# Fitting a nanobody to the helical face of a TetR family regulator

How do you cover a patch of leucine, valine and alanine while also accommodating the charged side chains around it? That is the problem posed by this largely helical site on a Streptomyces TetR family transcriptional regulator C-terminal domain-containing protein. Burying nonpolar surface is generally favorable, but stripping water from a charge without supplying a partner is costly.

Target sequence: MRGCPFLDAAAEYPDPDSAVHSCARDRKLLMLRLVTDLVTELGCREPAALAEQLVTLADGAAARARVLDDPEYGRHARAAAEILLDHARTGTG

Starting nanobody (VHH): QVKLQESGGGLVQPGGSLRLSCASSVPDLSKYVTGWYRQAPGKQRELVAGIFLFGLTIYADSVKGRFTISRDDAKNTVFLQMNSLTTEDTAVYYCNARNTSGDTYYNYWGQGTQVTVSS

Structure prediction before any mutation:
């Protein structure tokens, strides 16, 4: 699929066969892979689960920032993510 | 051709500071998983710090507390502030940015900037 201009529109096109939905799904899975690779390179514990949690927080922050008209709403997701990242690193030592 | 360009390296005494910059000609670097890597002579290249998603940052244990990665979206630039430098920080530092668009996977590397910590 060449370029997807509507990454955050998949919820409005719930048909899994639609081109918009498929494009949005593919981009979510690829971002998950990139985040998984990054936390794996740093030696974080359970990197697959951690990456899922981080992208979930990011998606939630984006949705709330848009609905609440607060582009800095992501600060709350960042605070939660920092706790998760610290746990994934500190628990190994 | 060259999509990421590092600057700010140089020679510095132990205990000193340097600020590295990675200027991007690819639009909207905030959509990328971005990181600083380093390679010392005879060693494998290693991740030093990363910034991704809505501005999450991660650090290698060896630099946590001393180095800070940041991103300026208006300048499309990623920075690495390096404080309390030691000779163990001597390396070529590389900027990396990874993302996907459509069917294409993008993985950009800069040419590197030398950081030398020596008395």
């Amino acid at each position: 699929m060449r370029g997807c201009p509507f990454l955050d529109a998949a919820a409005e096109y719930p048909d899994p066969d639609s081109a918009v939905h498929s494009c949005a799904r593919d981009r979510k899975l690829l971002m998950l892979r990139l985040v998984t690779d990054l936390v794996t390179e740093l030696g974080c514990r359970e990197p697959a689960a951690l990456a899922e949690q981080l992208v979930t927080l990011a998606d939630g922050a984006a949705a709330r920032a848009r609905v609440l008209d607060d582009p800095e709403y992501g600060r709350h997701a960042r605070a939660a993510a920092e706790i998760l990242l610290d746990h994934a690193r500190t628990g190994t030592g | 051709q060259v999509k990421l360009q590092e600057s700010g390296g140089g020679l510095v005494q132990p205990g000193g500071s340097l600020r590295l910059s990675c200027a991007s000609s690819v639009p909207d670097l905030s959509k990328y998983v971005t990181g600083w890597y380093r390679q010392a002579p005879g060693k494998q290249r290693e991740l030093v710090a990363g910034i991704f998603l809505f501005g999450l940052t991660i650090y290698a244990d060896s630099v946590k507390g001393r180095f800070t990665i940041s991103r300026d979206d208006a300048k499309n630039t990623v920075f690495l502030q390096m404080n309390s430098l030691t000779t163990e920080d001597t390396a070529v530092y590389y900027c990396n940015a990874r993302n996907t668009s459509g069917d294409t996977y993008y993985n950009y590397w800069g040419q590197g900037t030398q950081v030398t910590v020596s008395s």

Every structure and binding outcome here comes from computation rather than experiment. Numbering runs sequentially along each chain, not by an antibody scheme. Each variant is made from the best design so far, called the template, and compared with it.

Initially, the binder's CDR2 lays F52, L53, F54, L56 and I58 across the nonpolar patch. Around it, binder D61, K64 and R98 form salt bridges with target R89, D86 and E41, respectively.

## The CDR3 edge and the leucine patch

The first variant carries Y105L in CDR3, and predicted binding is essentially unchanged. Tyrosine and leucine both only graze target L34, so the ring probably contributes little. Elsewhere, the backbone hydrogen bond to target R78 moves from binder F54 to G55.

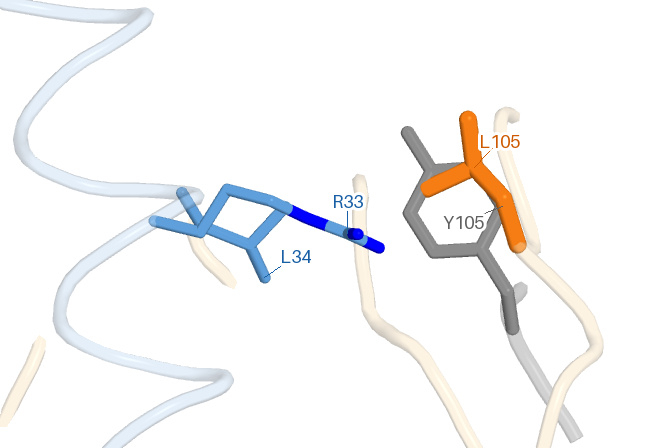
Binder Y105L beside target R33 and L34, with the old side chain gray, the new one orange and target residues blue. Here and below, any dashes link polar atoms that lie close in one sampled model; a bond that most other predictions lack is treated as absent in the text.

S101A, also in CDR3, leaves predicted binding about the same. With or without its hydroxyl, this small side chain hardly reaches target G3 and R27.

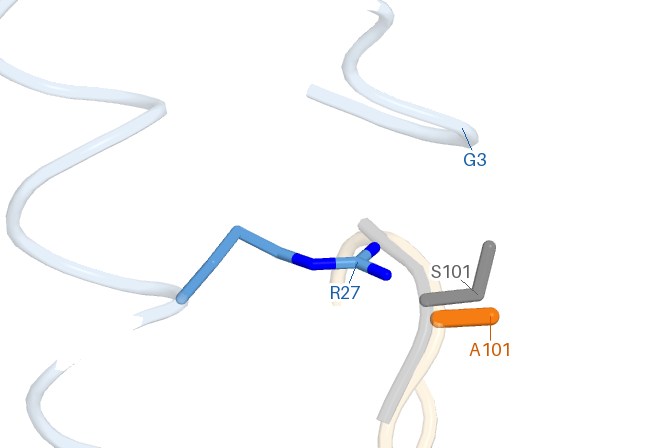
Binder S101A with target G3 and R27.

In CDR2, I58L makes no appreciable difference to predicted binding. Both isomers rest against target L38, L42 and L85, suggesting that this leucine cluster accepts either branching pattern.

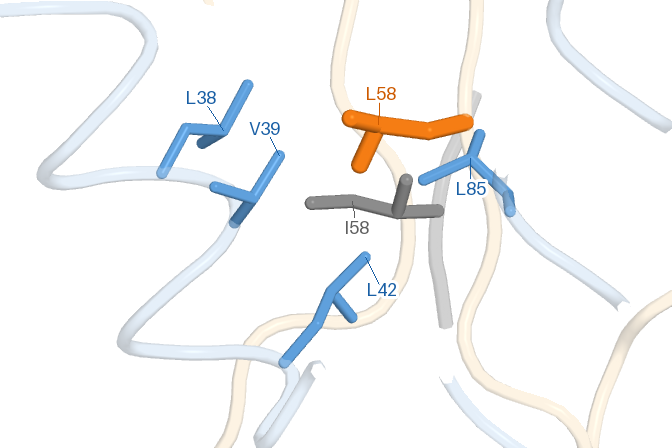
Binder I58L with target L38, V39, L42 and L85.

With V33L in CDR1, predicted binding holds level. The longer side chain keeps valine's partners, target L34 and L38. In CDR2, binder F54 and L56 gain contacts while L53 loses target M31 and V55, changes that may offset one another.

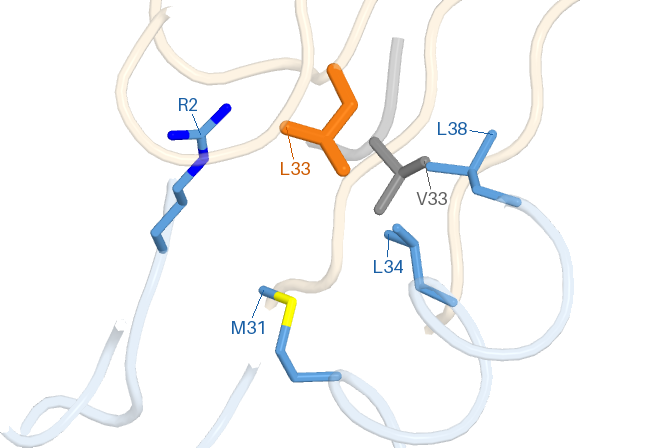
Binder V33L with target R2, M31, L34 and L38.

V33I leaves predicted binding effectively unchanged too. Isoleucine keeps target L34 and exchanges L38 for M31 and V35, apparently trading one nonpolar surface for a comparable one.

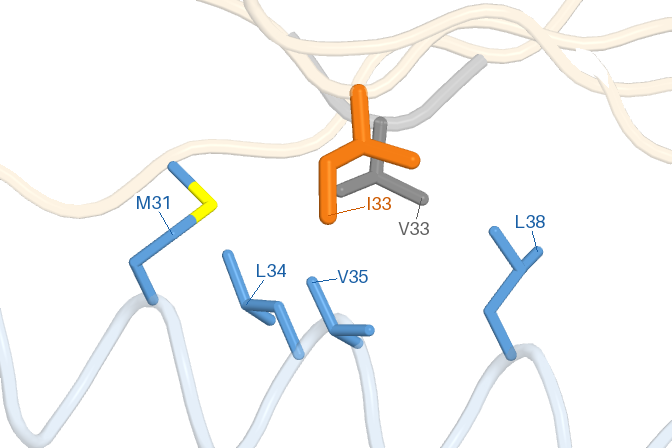
Binder V33I with target M31, L34, V35 and L38.

Back in CDR3, T100L has little effect on predicted binding. The hydrogen bond to target R27 comes from the backbone and survives the swap, while leucine leans on target L30 as threonine does.

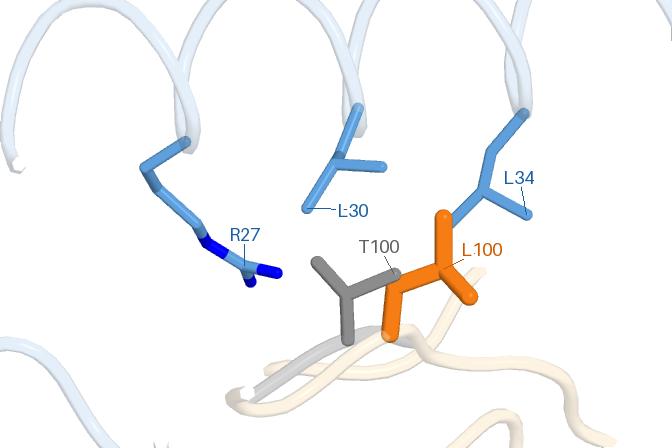
Binder T100L with target R27, L30 and L34.

For Y105W, predicted binding is again about the same. Tryptophan lies against target L30, R33 and L34, where tyrosine only brushes L34, and the contacts do not explain why this brings no benefit. The starting design remains the template.

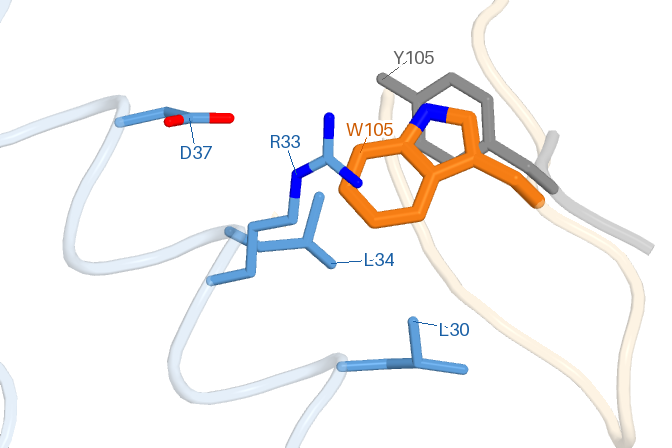
Binder Y105W with target L30, R33, L34 and D37.

## The alanine-rich surface and the acidic rim

The CDR2 substitution L56I improves predicted binding. Isoleucine keeps target R78 and A81 but lets go of L54, while binder F54 gains target G74. Branching closer to the backbone may help seat the loop against these helices. This variant becomes the template.

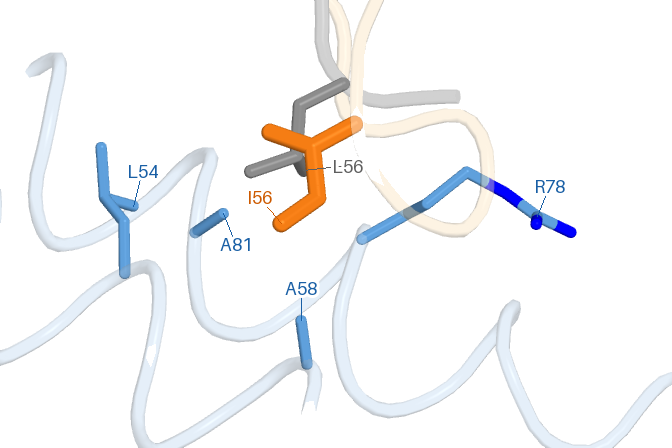
Binder L56I with target L54, A58, R78 and A81.

With R98I in CDR3, predicted binding is sharply reduced. The salt bridge to target E41 disappears, and isoleucine scarcely reaches target L34. Binder Y37 also loses its hydrogen bond to E41, and T100 its contact with target L30, so arginine may organize its neighbors as well as supply a charge.

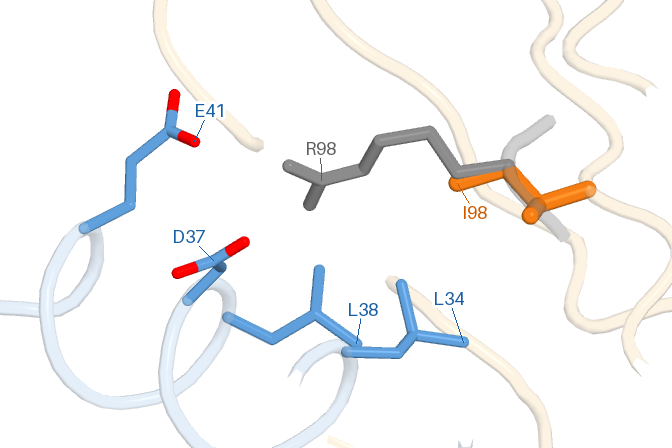
Binder R98I with target L34, D37, L38 and E41.

Combining V33I, T57V and S101R, one in each CDR, reduces predicted binding. Binder I33 adds target M31 and V35 to valine's contacts, position 57 still only skims target L85, and R101 brushes target G3 where serine has no stable partner. These contacts offer no clear cause, and no single substitution can be blamed.

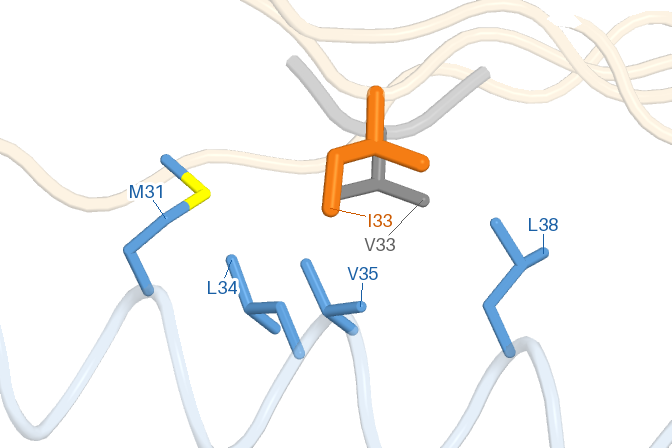
Binder V33I with target M31, L34, V35 and L38.

Together, K31W in CDR1, F52M in CDR2 and R98Y in CDR3 greatly reduce predicted binding. In the template, binder K31 grazes target M31, F52 sits against target V35, L38 and L54, and R98 pairs with target E41. The variant cannot be placed reliably on the target, so its contacts are unknown. Disturbing central packing and a salt bridge at once is a plausible cause.

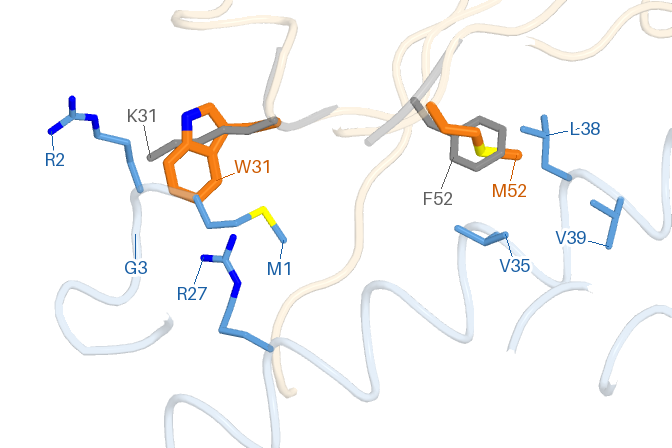
Binder K31W and F52M, overlaid on the template's pose, with target residues including R27, V35 and L38.

I58L returns, now alongside I56, and predicted binding stays about level. Target L38, L42 and L85 remain its partners. A new hydrogen bond from binder S101 to the backbone of target G3 brings no evident benefit, and the template still carries only L56I.

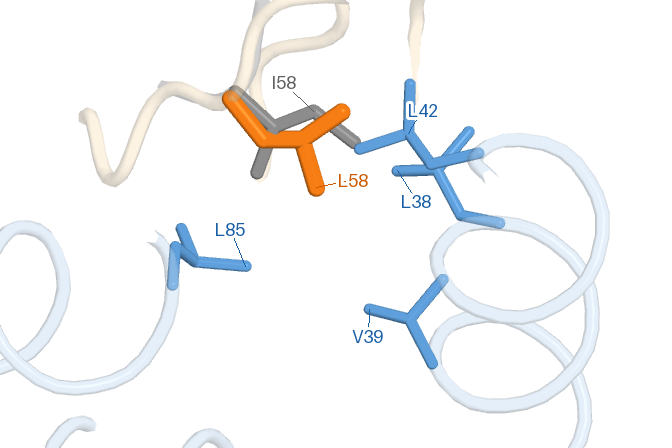
Binder I58L among target L38, V39, L42 and L85.

With F54M in CDR2, predicted binding is improved. Methionine keeps the contacts with target A58, A61, A62 and G74 and the backbone hydrogen bond to R78, while binder I56 gains target A58. A flexible chain may follow this surface of small residues more closely than a rigid ring can. F54M joins L56I in the template.

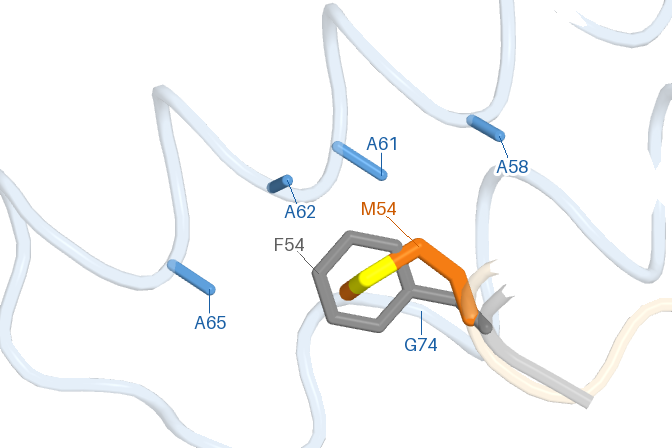
Binder F54M with target A58, A61, A62, A65 and G74.

R98L reduces predicted binding. Leucine does settle against target L34, but it cannot form the salt bridge to target E41, and binder Y37 again loses its hydrogen bond to that glutamate. Nonpolar contact alone seems a poor replacement for arginine, so R98 stays.

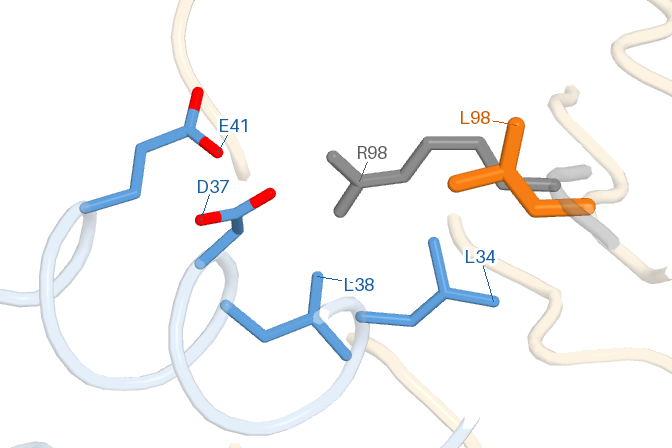
Binder R98L with target L34, D37, L38 and E41.

## CDR2 and its neighboring loops

The next variant combines L53E and I58L in CDR2 with T100S in CDR3, and predicted binding is improved. Binder L53 lies against target M31, V55 and A58, whereas glutamate keeps M31 and forms a salt bridge with target R27, despite approaching the like-charged D59. Binder L58 holds target L42 and L85 but loses L38, and S100 retains threonine's contact with target L30.

Nearby, binder N99 gains a hydrogen bond to target R27, and R98 now rests on target L34. The polar network around R27 is an attractive explanation, especially as I58L alone is neutral in earlier templates, but neither L53E nor T100S is tested separately. All three substitutions enter the template.

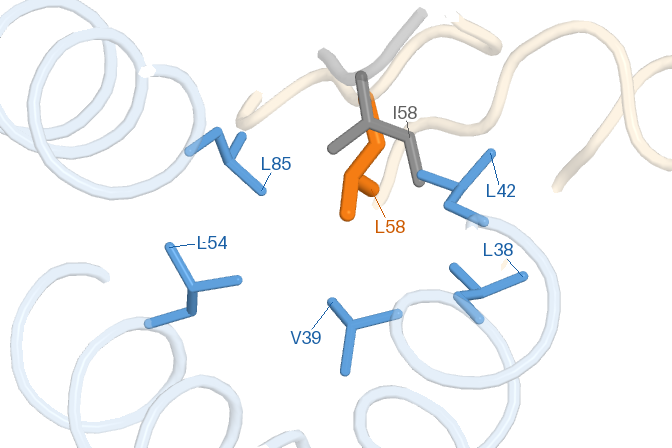
Binder I58L with target L38, V39, L42, L54 and L85.

When V33K, F52L and I56P are made together, predicted binding is severely reduced. In the template, V33 covers target M31, L34 and L38; F52 meets target V35 and L54; and I56 contacts target A58, A77, R78 and A81. No dependable bound arrangement emerges for the variant. A charge in a nonpolar patch, a lost ring and a proline-constrained backbone could each contribute.

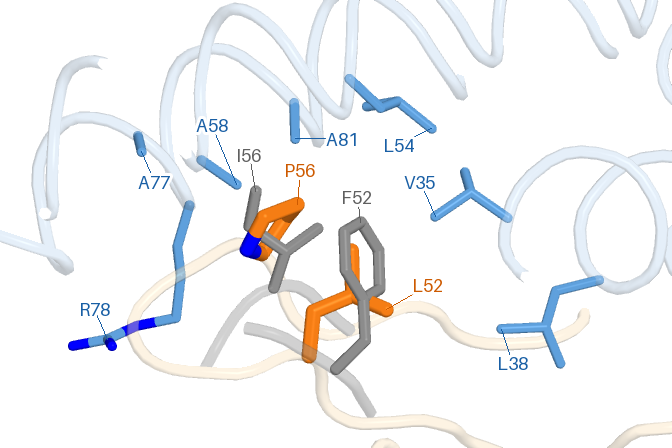
Binder I56P and F52L, overlaid on the template's pose, with target residues including V35, L54, A58 and A81.

I56W on its own strongly reduces predicted binding. Tryptophan keeps target A58, A77 and A81 and exchanges R78 for L57. Binder F52 shifts from target L54 to L38, and binder V33 loses L38, suggesting that the bulky ring unsettles the surrounding fit. A new salt bridge from binder R98 to target D37 does not rescue it.

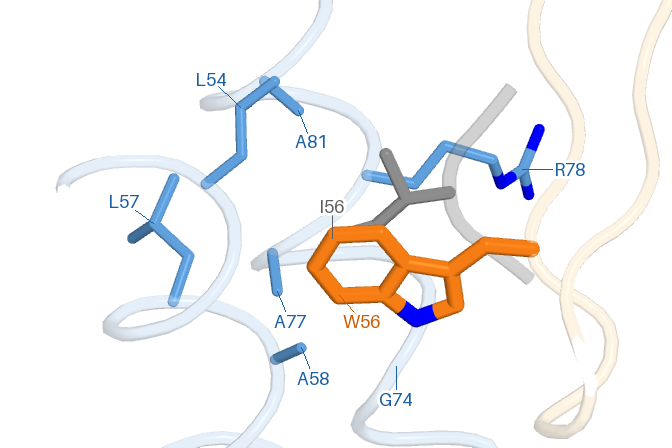
Binder I56W with target residues including L57, A58, A77, R78 and A81.

Making the reversion M54F together with R98K and N99D in CDR3 leaves predicted binding much reduced. Positions 54 and 98 keep their partners, but D99 gives up asparagine's hydrogen bond to target R27 and touches target M1, while binder S101 gains a backbone hydrogen bond with target C4. Undoing the favorable F54M and thinning the R27 network may both matter, though neither can be separated from the effect of lysine.

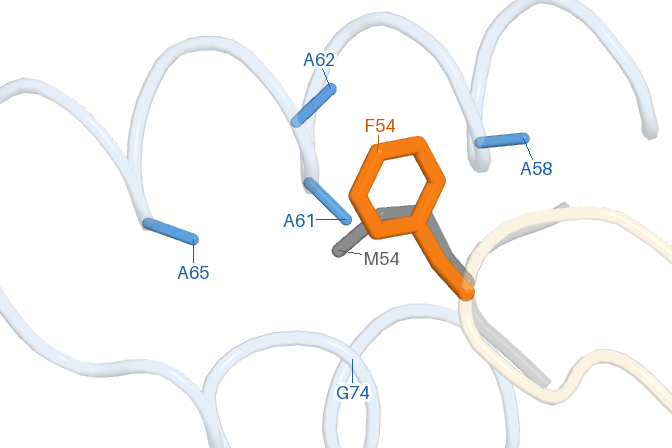
Binder M54F with target A58, A61, A62, A65 and G74.

## The whole interface

The best design carries L53E, F54M, L56I, I58L and T100S. Its predicted binding is greatly improved over the start, and its interface is modelled with confidence.

Final sequence: QVKLQESGGGLVQPGGSLRLSCASSVPDLSKYVTGWYRQAPGKQRELVAGIFEMGITLYADSVKGRFTISRDDAKNTVFLQMNSLTTEDTAVYYCNARNSSGDTYYNYWGQGTQVTVSS

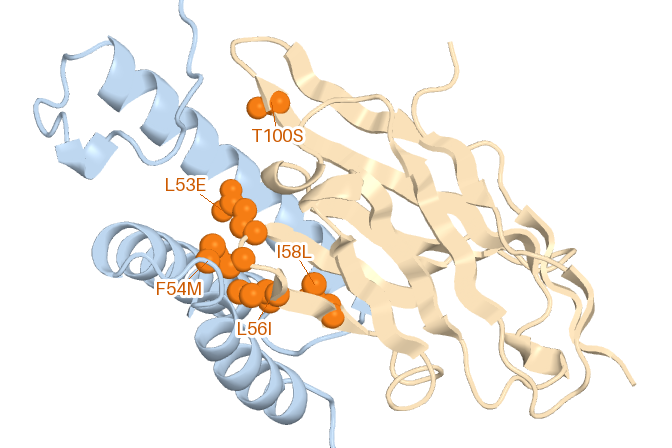
The final complex, with the target pale blue, the binder pale orange and side chains that differ from the start as orange spheres.

The predictions favor a nonpolar center with carefully matched shapes. Over the target's alanine-rich surface, methionine is preferred to phenylalanine at binder position 54, and isoleucine to leucine or tryptophan at 56. Binder V33, L47, F52 and L58 cover the leucine-rich patch, and similar aliphatic residues are tolerated as single substitutions at 33 and 58.

Around that center, the favored design supplies polar partners: binder E53 and N99 for target R27, Y37 for E41, D61 for R89 and K64 for D86. The binder backbone adds hydrogen bonds to target R27, R78 and R89. Arginine is preferred at binder position 98, although the final model shows it against target L34 without the E41 salt bridge, so its value may extend beyond that pairing.

The predictions argue against aliphatic replacements for R98 and against tryptophan at 56. They also suggest caution with F52, though it is only ever changed alongside other residues. Single substitutions at binder positions 100, 101 and 105 make little difference to predicted binding, even when they add contacts.